The starting design is an antibody Fv for which the prediction finds no reliable placement on its target, a sulfurtransferase of the TusA family.

Target sequence: MATPEELSQLTPEKKVDARGTPCPGPLLEVKRAITSLSIGGVMELLSADESTNKDVPRWAKKMGHEYLGVVEEAGYWRIFVKRGK

Starting design: VH: EVQLVQSGAEVKKPGSSVKVSCKASGGTFSDYAYSWVRQAPGQGLEWMGVIILFFDRTDYAQKFQGRVTITADESTSTAYMELSSLRSEDTAVYYCARDGDSGSGMALAYWGQGTLVTVSS VL: NFMLTQPHSVSESPGKTVTISCTRSSGNIGTILVQWYQQRPGSAPTTVIYRNNERPSGVPDRFSGSIDSSSNSASLTISGLKTEDEADYYCQSYDFSVKSVVFGGGTKLTVL

Backbone model:
């Protein structure tokens, strides 16, 4: 799992801002964005929903993707996932 | 075309349970979230909970926690809502609703026709 | 937890403009997204505005949505009112702190 500094130096292929998205928006945006990435590509998800911090890593592992880590901001999280398959 | 077709009206006695079905078509069933919303006669919309199939996650409104169970059967593309320990104030039309296609950001984009559940002694 | 408060009823004449308010009880309206639904008698609701100000395909451009930070509210504006616009209107958002959808109480629009 990368440090916040390492994550902040990444250039994600896709950045998805889901901080105001109605339920269940942030989780659906993850699923949509990952299918549009190149294999090995990285996405950054912005979410104000704390449960996303647990749901995304579990889903990524289940689906064969790589959870790279999270950067906590004031009132939201920046979550990084790399497409594996 | 997205369609949500619900089971027919039911009349129930206090203390019993009801299970309403919502058969979805148009798109891949497991790609979406399915909410349940009810509306008592002459009253507003009240959200009950959601099942998010691809995350294996179900959230319930606090008011219904412990009485509502939301499930789905992927083989029949059908979502279910079961409400237990029924009271007269549970008399309502129960709707299922699906979110919009990925990227639209549209919550509760498609609605079923509603199922009237009447609770009377 | 926050609530969304709507007027119980509003009325206006055909051809005129009406605005329906949706006031957030606590916290900042600017940190959530607001949807608006139209419900005609005997029918399921349909979306007329989502993400504060976007219209689904097929919704006329005389429907618009806005946010007012000073009053901590969202608004649905319907211009060029038609008798077919007579319906109940609900605002809706999401409370991340309790992972729950929040509806406003609904507004009955009468077109006289």
């Amino acid at each position: 799992m990368a440090t916040p500094e390492e994550l902040s130096q990444l250039t994600p292929e896709k950045k998805v801002d889901a901080r105001g998205t109605p339920c269940p928006g942030p989780l659906l945006e993850v699923k949509r964005a990952i299918t549009s990435l190149s294999i090995g590509g990285v996405m950054e998800l912005l979410s104000a929903d704390e449960s996303t911090n647990k749901d995304v890593p579990r889903w990524a592992k289940k689906m064969g993707h790589e959870y790279l880590g999270v950067v906590e901001e004031a009132g939201y999280w920046r979550i990084f996932v790399k497409r594996g398959k | 075309e997205v369609q949500l077709v619900q089971s027919g009206a039911e009349v129930k006695k206090p203390g019993s349970s009801v299970k309403v079905s919502c058969k979805a078509s148009g798109g891949t069933f497991s790609d979406y979230a399915y909410s349940w919303v009810r509306q008592a006669p002459g009253q507003g919309l009240e959200w009950m909970g959601v099942i998010i199939l691809f995350f294996d996650r179900t959230d319930y409104a606090q008011k219904f926690q412990g009485r509502v169970t939301i499930t789905a059967d992927e083989s029949t593309s059908t979502a279910y809502m079961e409400l237990s320990s029924l009271r007269s104030e549970d008399t309502a039309v129960y709707y299922c609703a699906r979110d919009g296609d990925s990227g639209s950001g549209m919550a509760l984009a498609y609605w079923g026709q509603g199922t009237l559940v009447t609770v009377s002694s | 937890n926050f609530m969304l408060t709507q007027p119980h009823s509003v009325s206006e004449s055909p051809g005129k403009t009406v605005t329906i308010s949706c006031t957030r009880s606590s916290g900042n309206i600017g940190t959530i997204l607001v949807q608006w639904y139209q419900q005609r008698p005997g029918s399921a609701p349909t979306t007329v505005i989502y993400r504060n100000n976007e219209r689904p395909s097929g919704v006329p451009d005389r429907f618009s949505g806005s946010i007012d930070s000073s009053s901590n509210s969202a608004s649905l504006t319907i211009s060029g009112l038609k008798t077919e616009d007579e319906a109940d209107y609900y605002c809706q958002s999401y409370d991340f702190s309790v992972k729950s959808v929040v509806f406003g109480g609904g507004t009955k629009l009468t077109v006289l």

Residues are numbered sequentially along each chain, without an antibody numbering scheme. Every structure and outcome here comes from computational prediction, and none has been checked by experiment. Each mutant is built on the template, the best design so far.

## Mutant 1

What follows from heavy S102T in CDR-H3 and light K99R in CDR-L3, where neither original residue has dependable contacts?

Prediction: Computed binding is essentially unchanged, and the starting design remains the template. These conservative mutations leave the placement unresolved.

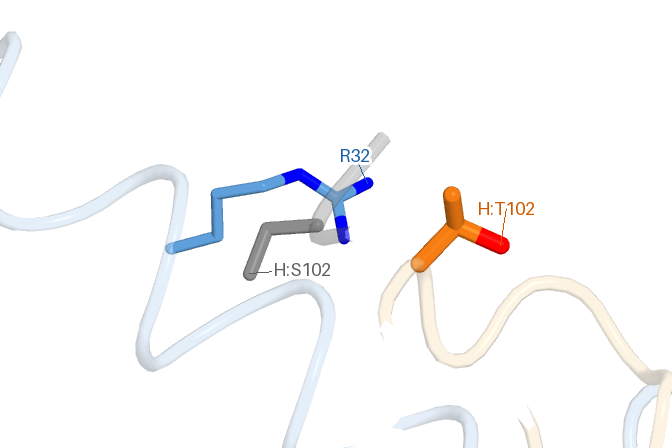
Heavy S102T with target Arg32, showing the old side chain in gray, the new one in orange and the target in blue. Only one of the repeated predictions is pictured each time, with dashes for its possible hydrogen bonds; the description keeps to bonds found in a majority of the models.

## Mutant 2

How do heavy D31K in CDR-H1, heavy F54K in CDR-H2 and light Y94F in CDR-L3 fare, again with no established contacts?

Prediction: The mutant comes out behind. It gains positive charge and loses an aromatic ring, but without a trustworthy pose, no contact explains the result.

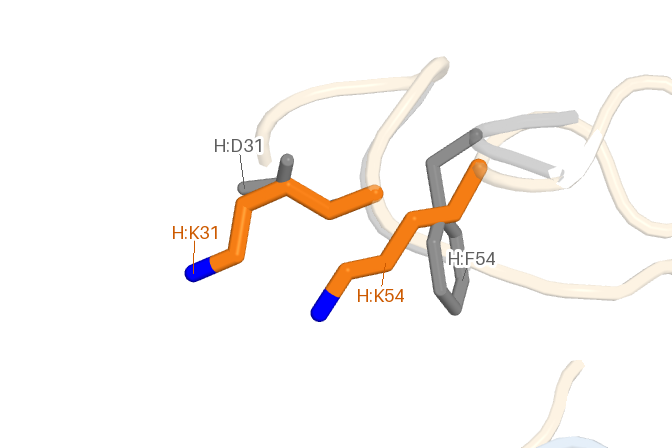
Heavy F54K and D31K, with the old binder laid onto the new pose and no target residue near enough to draw.

## Mutant 3

What happens when the still unplaced Fv receives heavy S102R and, in CDR-L1, light L33F?

Prediction: Computed binding goes up, and this becomes the template. Light Phe33 rests against target Gly20 and Thr21 and forms a main-chain hydrogen bond with Gly20. A flat ring plausibly suits the exposed backbone of a glycine. Heavy Arg102 lies near target Arg32, a potentially repulsive pairing, though neither mutation is tested alone.

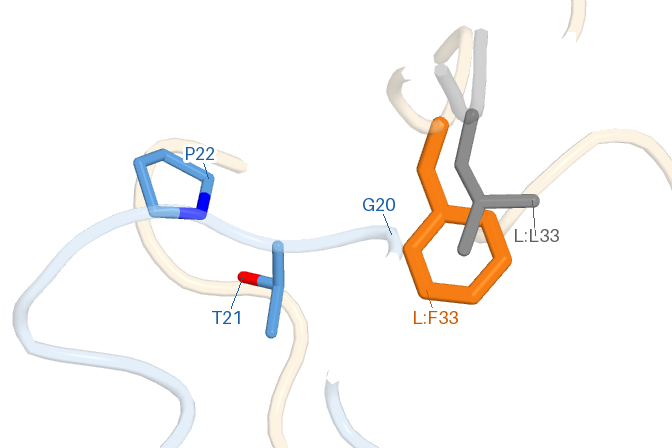
Light L33F with target Gly20, Thr21 and Pro22.

## Mutant 4

Heavy Ala33 sits against target Pro24, light Ile32 grazes target Arg19 and Gly20, and light Phe33 covers target Gly20 and Thr21. What do heavy A33Y, light I32Y and light F33R do?

Prediction: They are strongly damaging by the score, and the pose becomes uncertain. Crowding by the tyrosines or loss of the phenyl ring could be responsible.

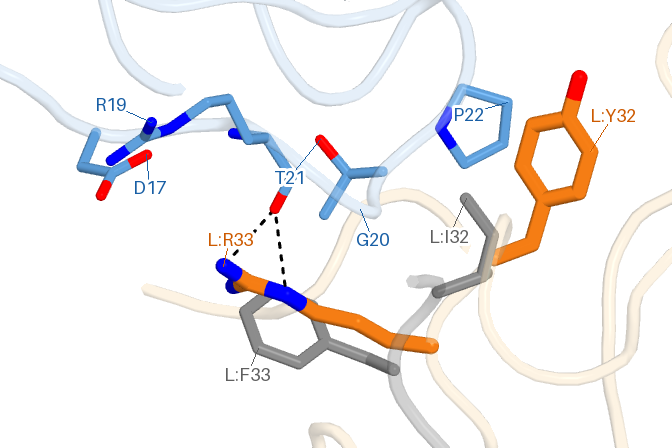
Light F33R and I32Y with target Asp17 and Arg19 through Pro22.

## Mutant 5

Heavy Asp99 in CDR-H3 brushes target Pro24 and Leu28, while light Phe33 bonds to the backbone of target Gly20. How does heavy D99S with light F33P compare?

Prediction: Computed binding goes down sharply, with no dependable placement. Proline lacks an amide hydrogen and constrains the loop, so it may disrupt the backbone pairing. Losing the aspartate may also matter.

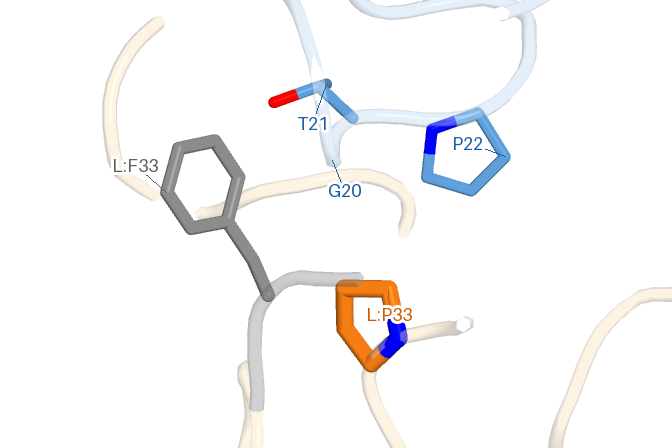
Light F33P with target Gly20, Thr21 and Pro22.

## Mutant 6

Heavy Asp31 forms a salt bridge with target Lys31, heavy Phe54 meets target Leu27, and light Phe33 lies on target Gly20 and Thr21. What comes of heavy D31K, heavy F54K and light F33R?

Prediction: The mutant is far inferior by the score and has no clear pose. Charge reversal opposite a lysine and the loss of two packing rings are all plausible causes.

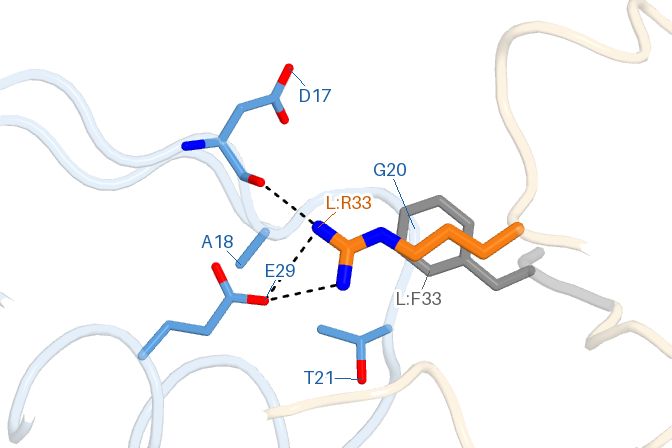
Light F33R with target Asp17, Ala18, Gly20, Thr21 and Glu29.

## Mutant 7

The backbone of heavy Gly103 hydrogen-bonds to target Thr21, and light Ile32 skims target Arg19 and Gly20. What is the effect of heavy G103H with light I32L?

Prediction: The pair comes out far behind, leaving the placement in doubt. CDR-H3 may need glycine's small size or flexibility here, although this mutant cannot separate the two mutations.

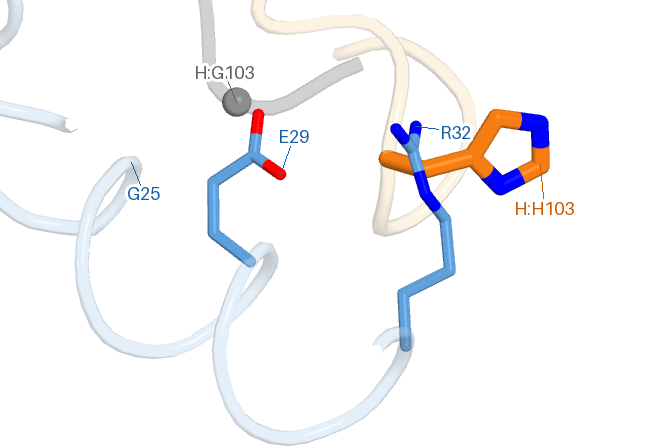
Heavy G103H laid onto the template's pose, with target Gly25, Glu29 and Arg32.

## Mutant 8

Heavy Phe54 contacts target Leu27, heavy Arg102 is near target Arg32, and the heavy Gly105 backbone bonds to target Thr21. How do heavy F54M, R102W and G105D fare?

Prediction: Computed binding drops steeply, and no reliable pose emerges. Any relief of charge repulsion may be outweighed by new bulk in CDR-H3 or the missing CDR-H2 ring.

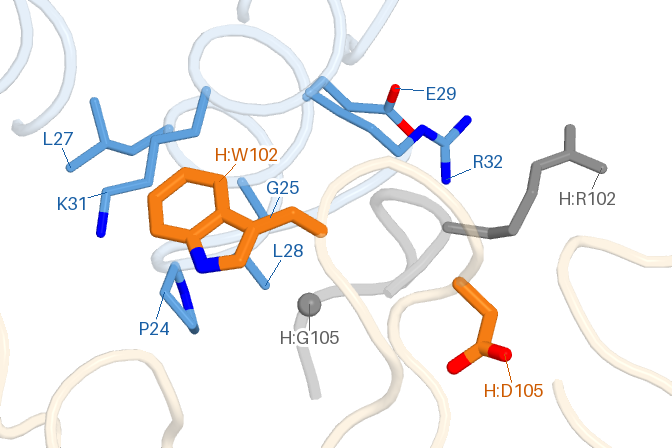
Heavy G105D and R102W laid onto the template's pose, with target residues including Pro24, Leu28, Glu29 and Arg32.

## Mutant 9

Heavy Ser104 just reaches target Thr21, light Thr31 grazes target Arg19 and Gly20, and light Phe33 pairs with that glycine. What results from heavy S104G, light T31E and light F33P?

Prediction: The set is predicted to be very damaging, and its contacts cannot be trusted. Proline is again a suspect, but again has company.

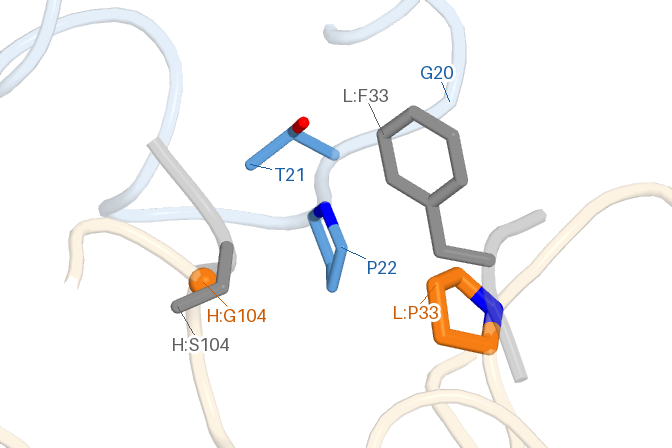
Light F33P and heavy S104G with target Gly20, Thr21 and Pro22.

## Mutant 10

Heavy Phe54 and Phe55 share target Leu27, and Phe55 also meets target Cys23, Pro24 and Asp55. Light Ile32 brushes target Arg19 and Gly20. What do heavy F54K, heavy F55Y and light I32G do?

Prediction: The mutant falls far behind and lacks a settled pose. Burying a charge and a hydroxyl on this largely nonpolar patch may be costly, and glycine may loosen CDR-L1.

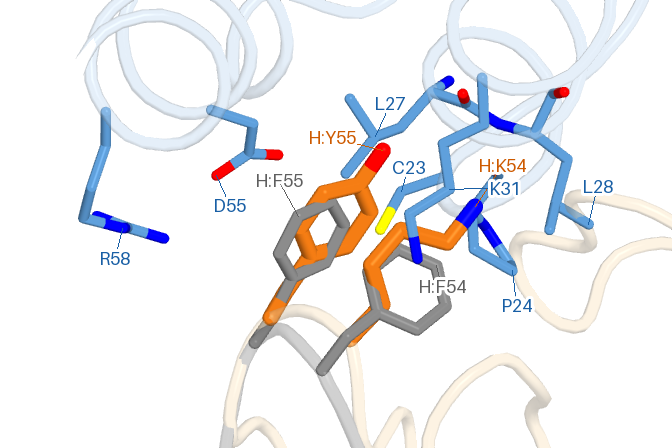
Heavy F55Y and F54K laid onto the template's pose, with target residues including Cys23, Pro24, Leu27 and Asp55.

## Mutant 11

Heavy Gly105 bonds to target Thr21, light Ile32 skims target Arg19 and Gly20, and light Phe33 covers target Gly20 and Thr21. What follows from heavy G105L, light I32Y and light F33R?

Prediction: Computed binding goes far down, with the placement uncertain. Mutant 4 shares both light mutations, suggesting a common cause, though leucine could also crowd CDR-H3.

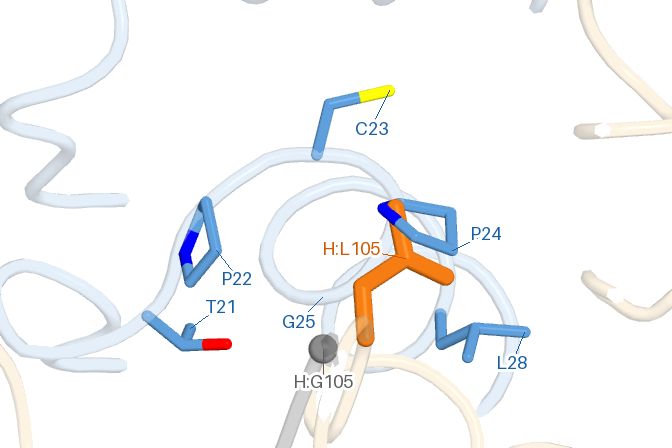
Heavy G105L laid onto the template's pose, with target Thr21 through Gly25 and Leu28.

## Mutant 12

Heavy Asp101 has only glancing contact with target Arg32, as does light Ile32 with target Arg19 and Gly20. Light Phe33 rests on target Gly20 and Thr21. How do heavy D101E, light I32L and light F33H compare?

Prediction: The mutant is superior by the score and becomes the template. Light Leu32 packs against target Gly20 and Thr21, while light His33 keeps the main-chain bond and adds another hydrogen bond to the Gly20 backbone. Heavy Glu101 stays marginal, and heavy Phe54 gains contact with target Lys62. A closer CDR-L1 fit may explain the gain, and leucine's presence here points toward heavy G103H as the problem in mutant 7.

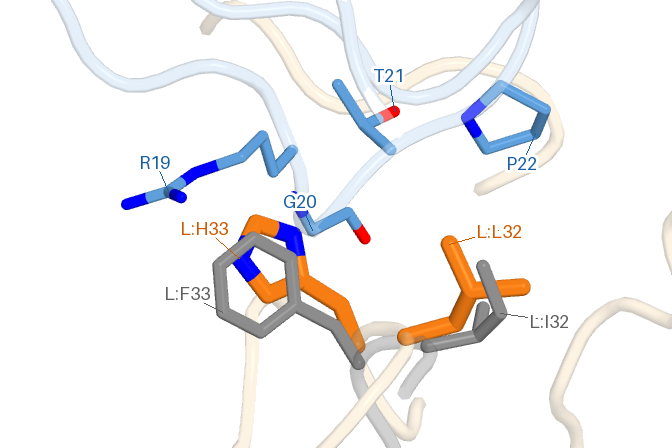
Light F33H and I32L with target Arg19 through Pro22.

## Mutant 13

Heavy Asp99 lightly touches target Pro24 and Leu28, and light His33 hydrogen-bonds to target Gly20. What happens with heavy D99E and light H33F?

Prediction: The mutant comes out far behind, with no dependable pose. Phenylalanine served in the previous template, so the longer acid at heavy 99 is the likelier cause.

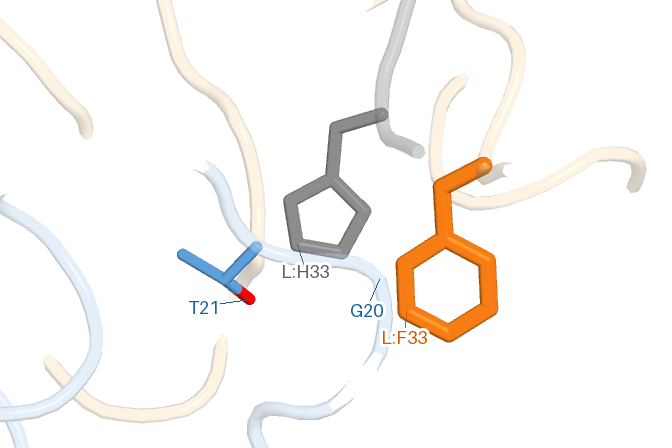
Light H33F with target Gly20 and Thr21.

## Mutant 14

Heavy Met106 in CDR-H3 leans on target Pro22, light His33 bonds to target Gly20, and light Val98 in CDR-L3 has no lasting target contact. What do heavy M106N, light H33F and light V98L do?

Prediction: They are predicted to be advantageous and are carried into the template. Light Phe33 keeps the main-chain bond and packing at target Gly20, while neither heavy Asn106 nor light Leu98 steadily touches the target. The pose shifts: heavy Phe54 trades target Lys62 for Lys31, heavy Phe55 trades target Cys23 for Trp59, and heavy Asp56 gains a salt bridge to target Lys62. Heavy Gly105 loses its bond to target Thr21. The benefit may come indirectly from reseating CDR-H2, but no single mutation can be credited.

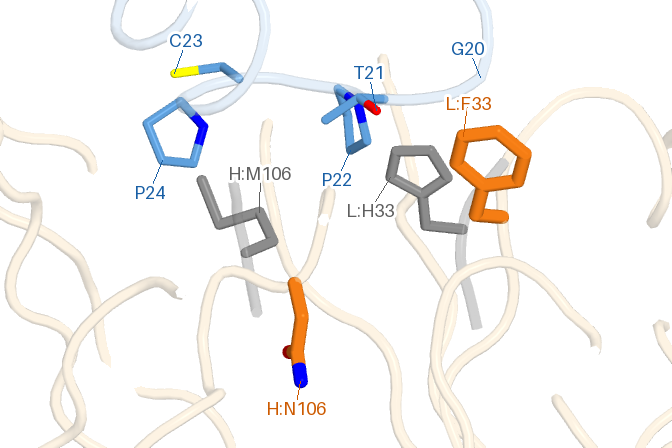
Light H33F and heavy M106N with target Gly20 through Pro24.

## Mutant 15

Heavy Tyr32 and Arg102 both lie against target Arg32, with Arg102 also bonding to its backbone, and heavy Asp59 grazes target Cys23. How do heavy Y32E, D59F and R102Y fare?

Prediction: Computed binding goes down. In a shifted pose, heavy Glu32 forms salt bridges with target Lys31 and Arg32, and heavy Phe59 meets target Cys23, but heavy Tyr102 has no steady partner. Heavy Asp31 loses its salt bridge, heavy Ala33 and Arg57 lose packing, and heavy Arg98 nears the like-charged target Arg32. These costs apparently outweigh the gains.

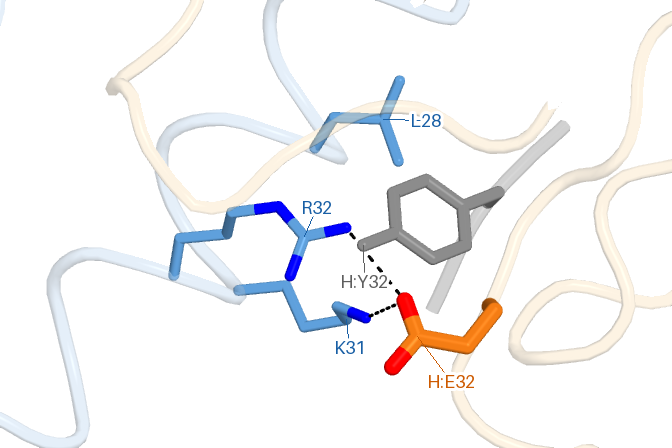
Heavy Y32E with target Leu28, Lys31 and Arg32.

## Mutant 16

Heavy Tyr32 contacts target Arg32, heavy Ile52 in CDR-H2 contacts target Pro24, and light Tyr94 contacts target Pro22. What comes of heavy Y32Q, heavy I52W and light Y94M?

Prediction: The mutant is far inferior by the score. Heavy Gln32 hydrogen-bonds to target Arg32, heavy Trp52 spreads over target Pro24, Gly25 and Leu28, and light Met94 retains target Pro22. The pose moves, adding some contacts but separating heavy Ala33, Phe55 and Asp56 from target Pro24, Trp59 and Lys62, respectively. The bulky tryptophan may push CDR-H2 out of place.

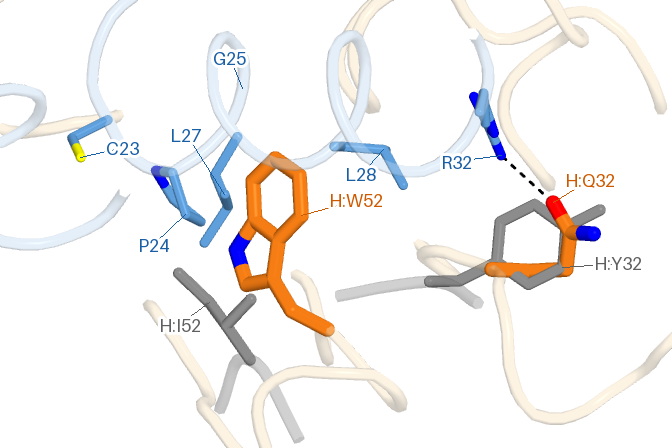
Heavy I52W and Y32Q with target residues including Pro24, Gly25, Leu28 and Arg32.

## The resulting design

Mutant 14 is the best overall, carrying heavy D101E, S102R and M106N with light I32L, L33F and V98L. Its computed binding is far above that of the starting design, and its interface is predicted with moderate confidence.

Final design: VH: EVQLVQSGAEVKKPGSSVKVSCKASGGTFSDYAYSWVRQAPGQGLEWMGVIILFFDRTDYAQKFQGRVTITADESTSTAYMELSSLRSEDTAVYYCARDGERGSGNALAYWGQGTLVTVSS VL: NFMLTQPHSVSESPGKTVTISCTRSSGNIGTLFVQWYQQRPGSAPTTVIYRNNERPSGVPDRFSGSIDSSSNSASLTISGLKTEDEADYYCQSYDFSLKSVVFGGGTKLTVL

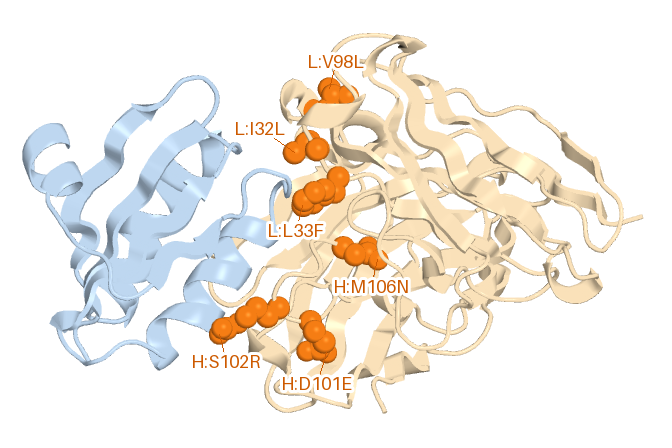
The final complex, with the target in pale blue, the binder in pale orange and side chains that differ from the start as orange spheres.

## What the target wants

Along the target loop from Gly20 to Pro22, the predictions favor leucine at light 32 and a ring, phenylalanine or histidine, at light 33, whose backbone pairs with target Gly20. Aromatic light Tyr94 and Phe96 cover target Pro22, while compact nonpolar heavy Ala33, Ile52 and Ala107 surround target Pro24.

On the target helices, they favor heavy Phe54 and Phe55 against the patch around Trp59, bordered by complementary charges. Heavy Asp31, Asp56, Arg57 and Asp99 pair with target Lys31, Lys62, Asp55 and Arg32, respectively. Heavy Arg102 bonds to the backbone of target Arg32, and the heavy Gly103 backbone to target Glu29.

The predictions disfavor combinations containing proline or arginine at light 33, lysine at heavy 31 and 54, replacements for heavy Asp99, or extra bulk at heavy 33, 52, 103 and 105. Because the mutations come in groups, each preference is an inference. Overall, the favored designs keep both the loop and the helices engaged, and new contacts need not help when they displace existing ones.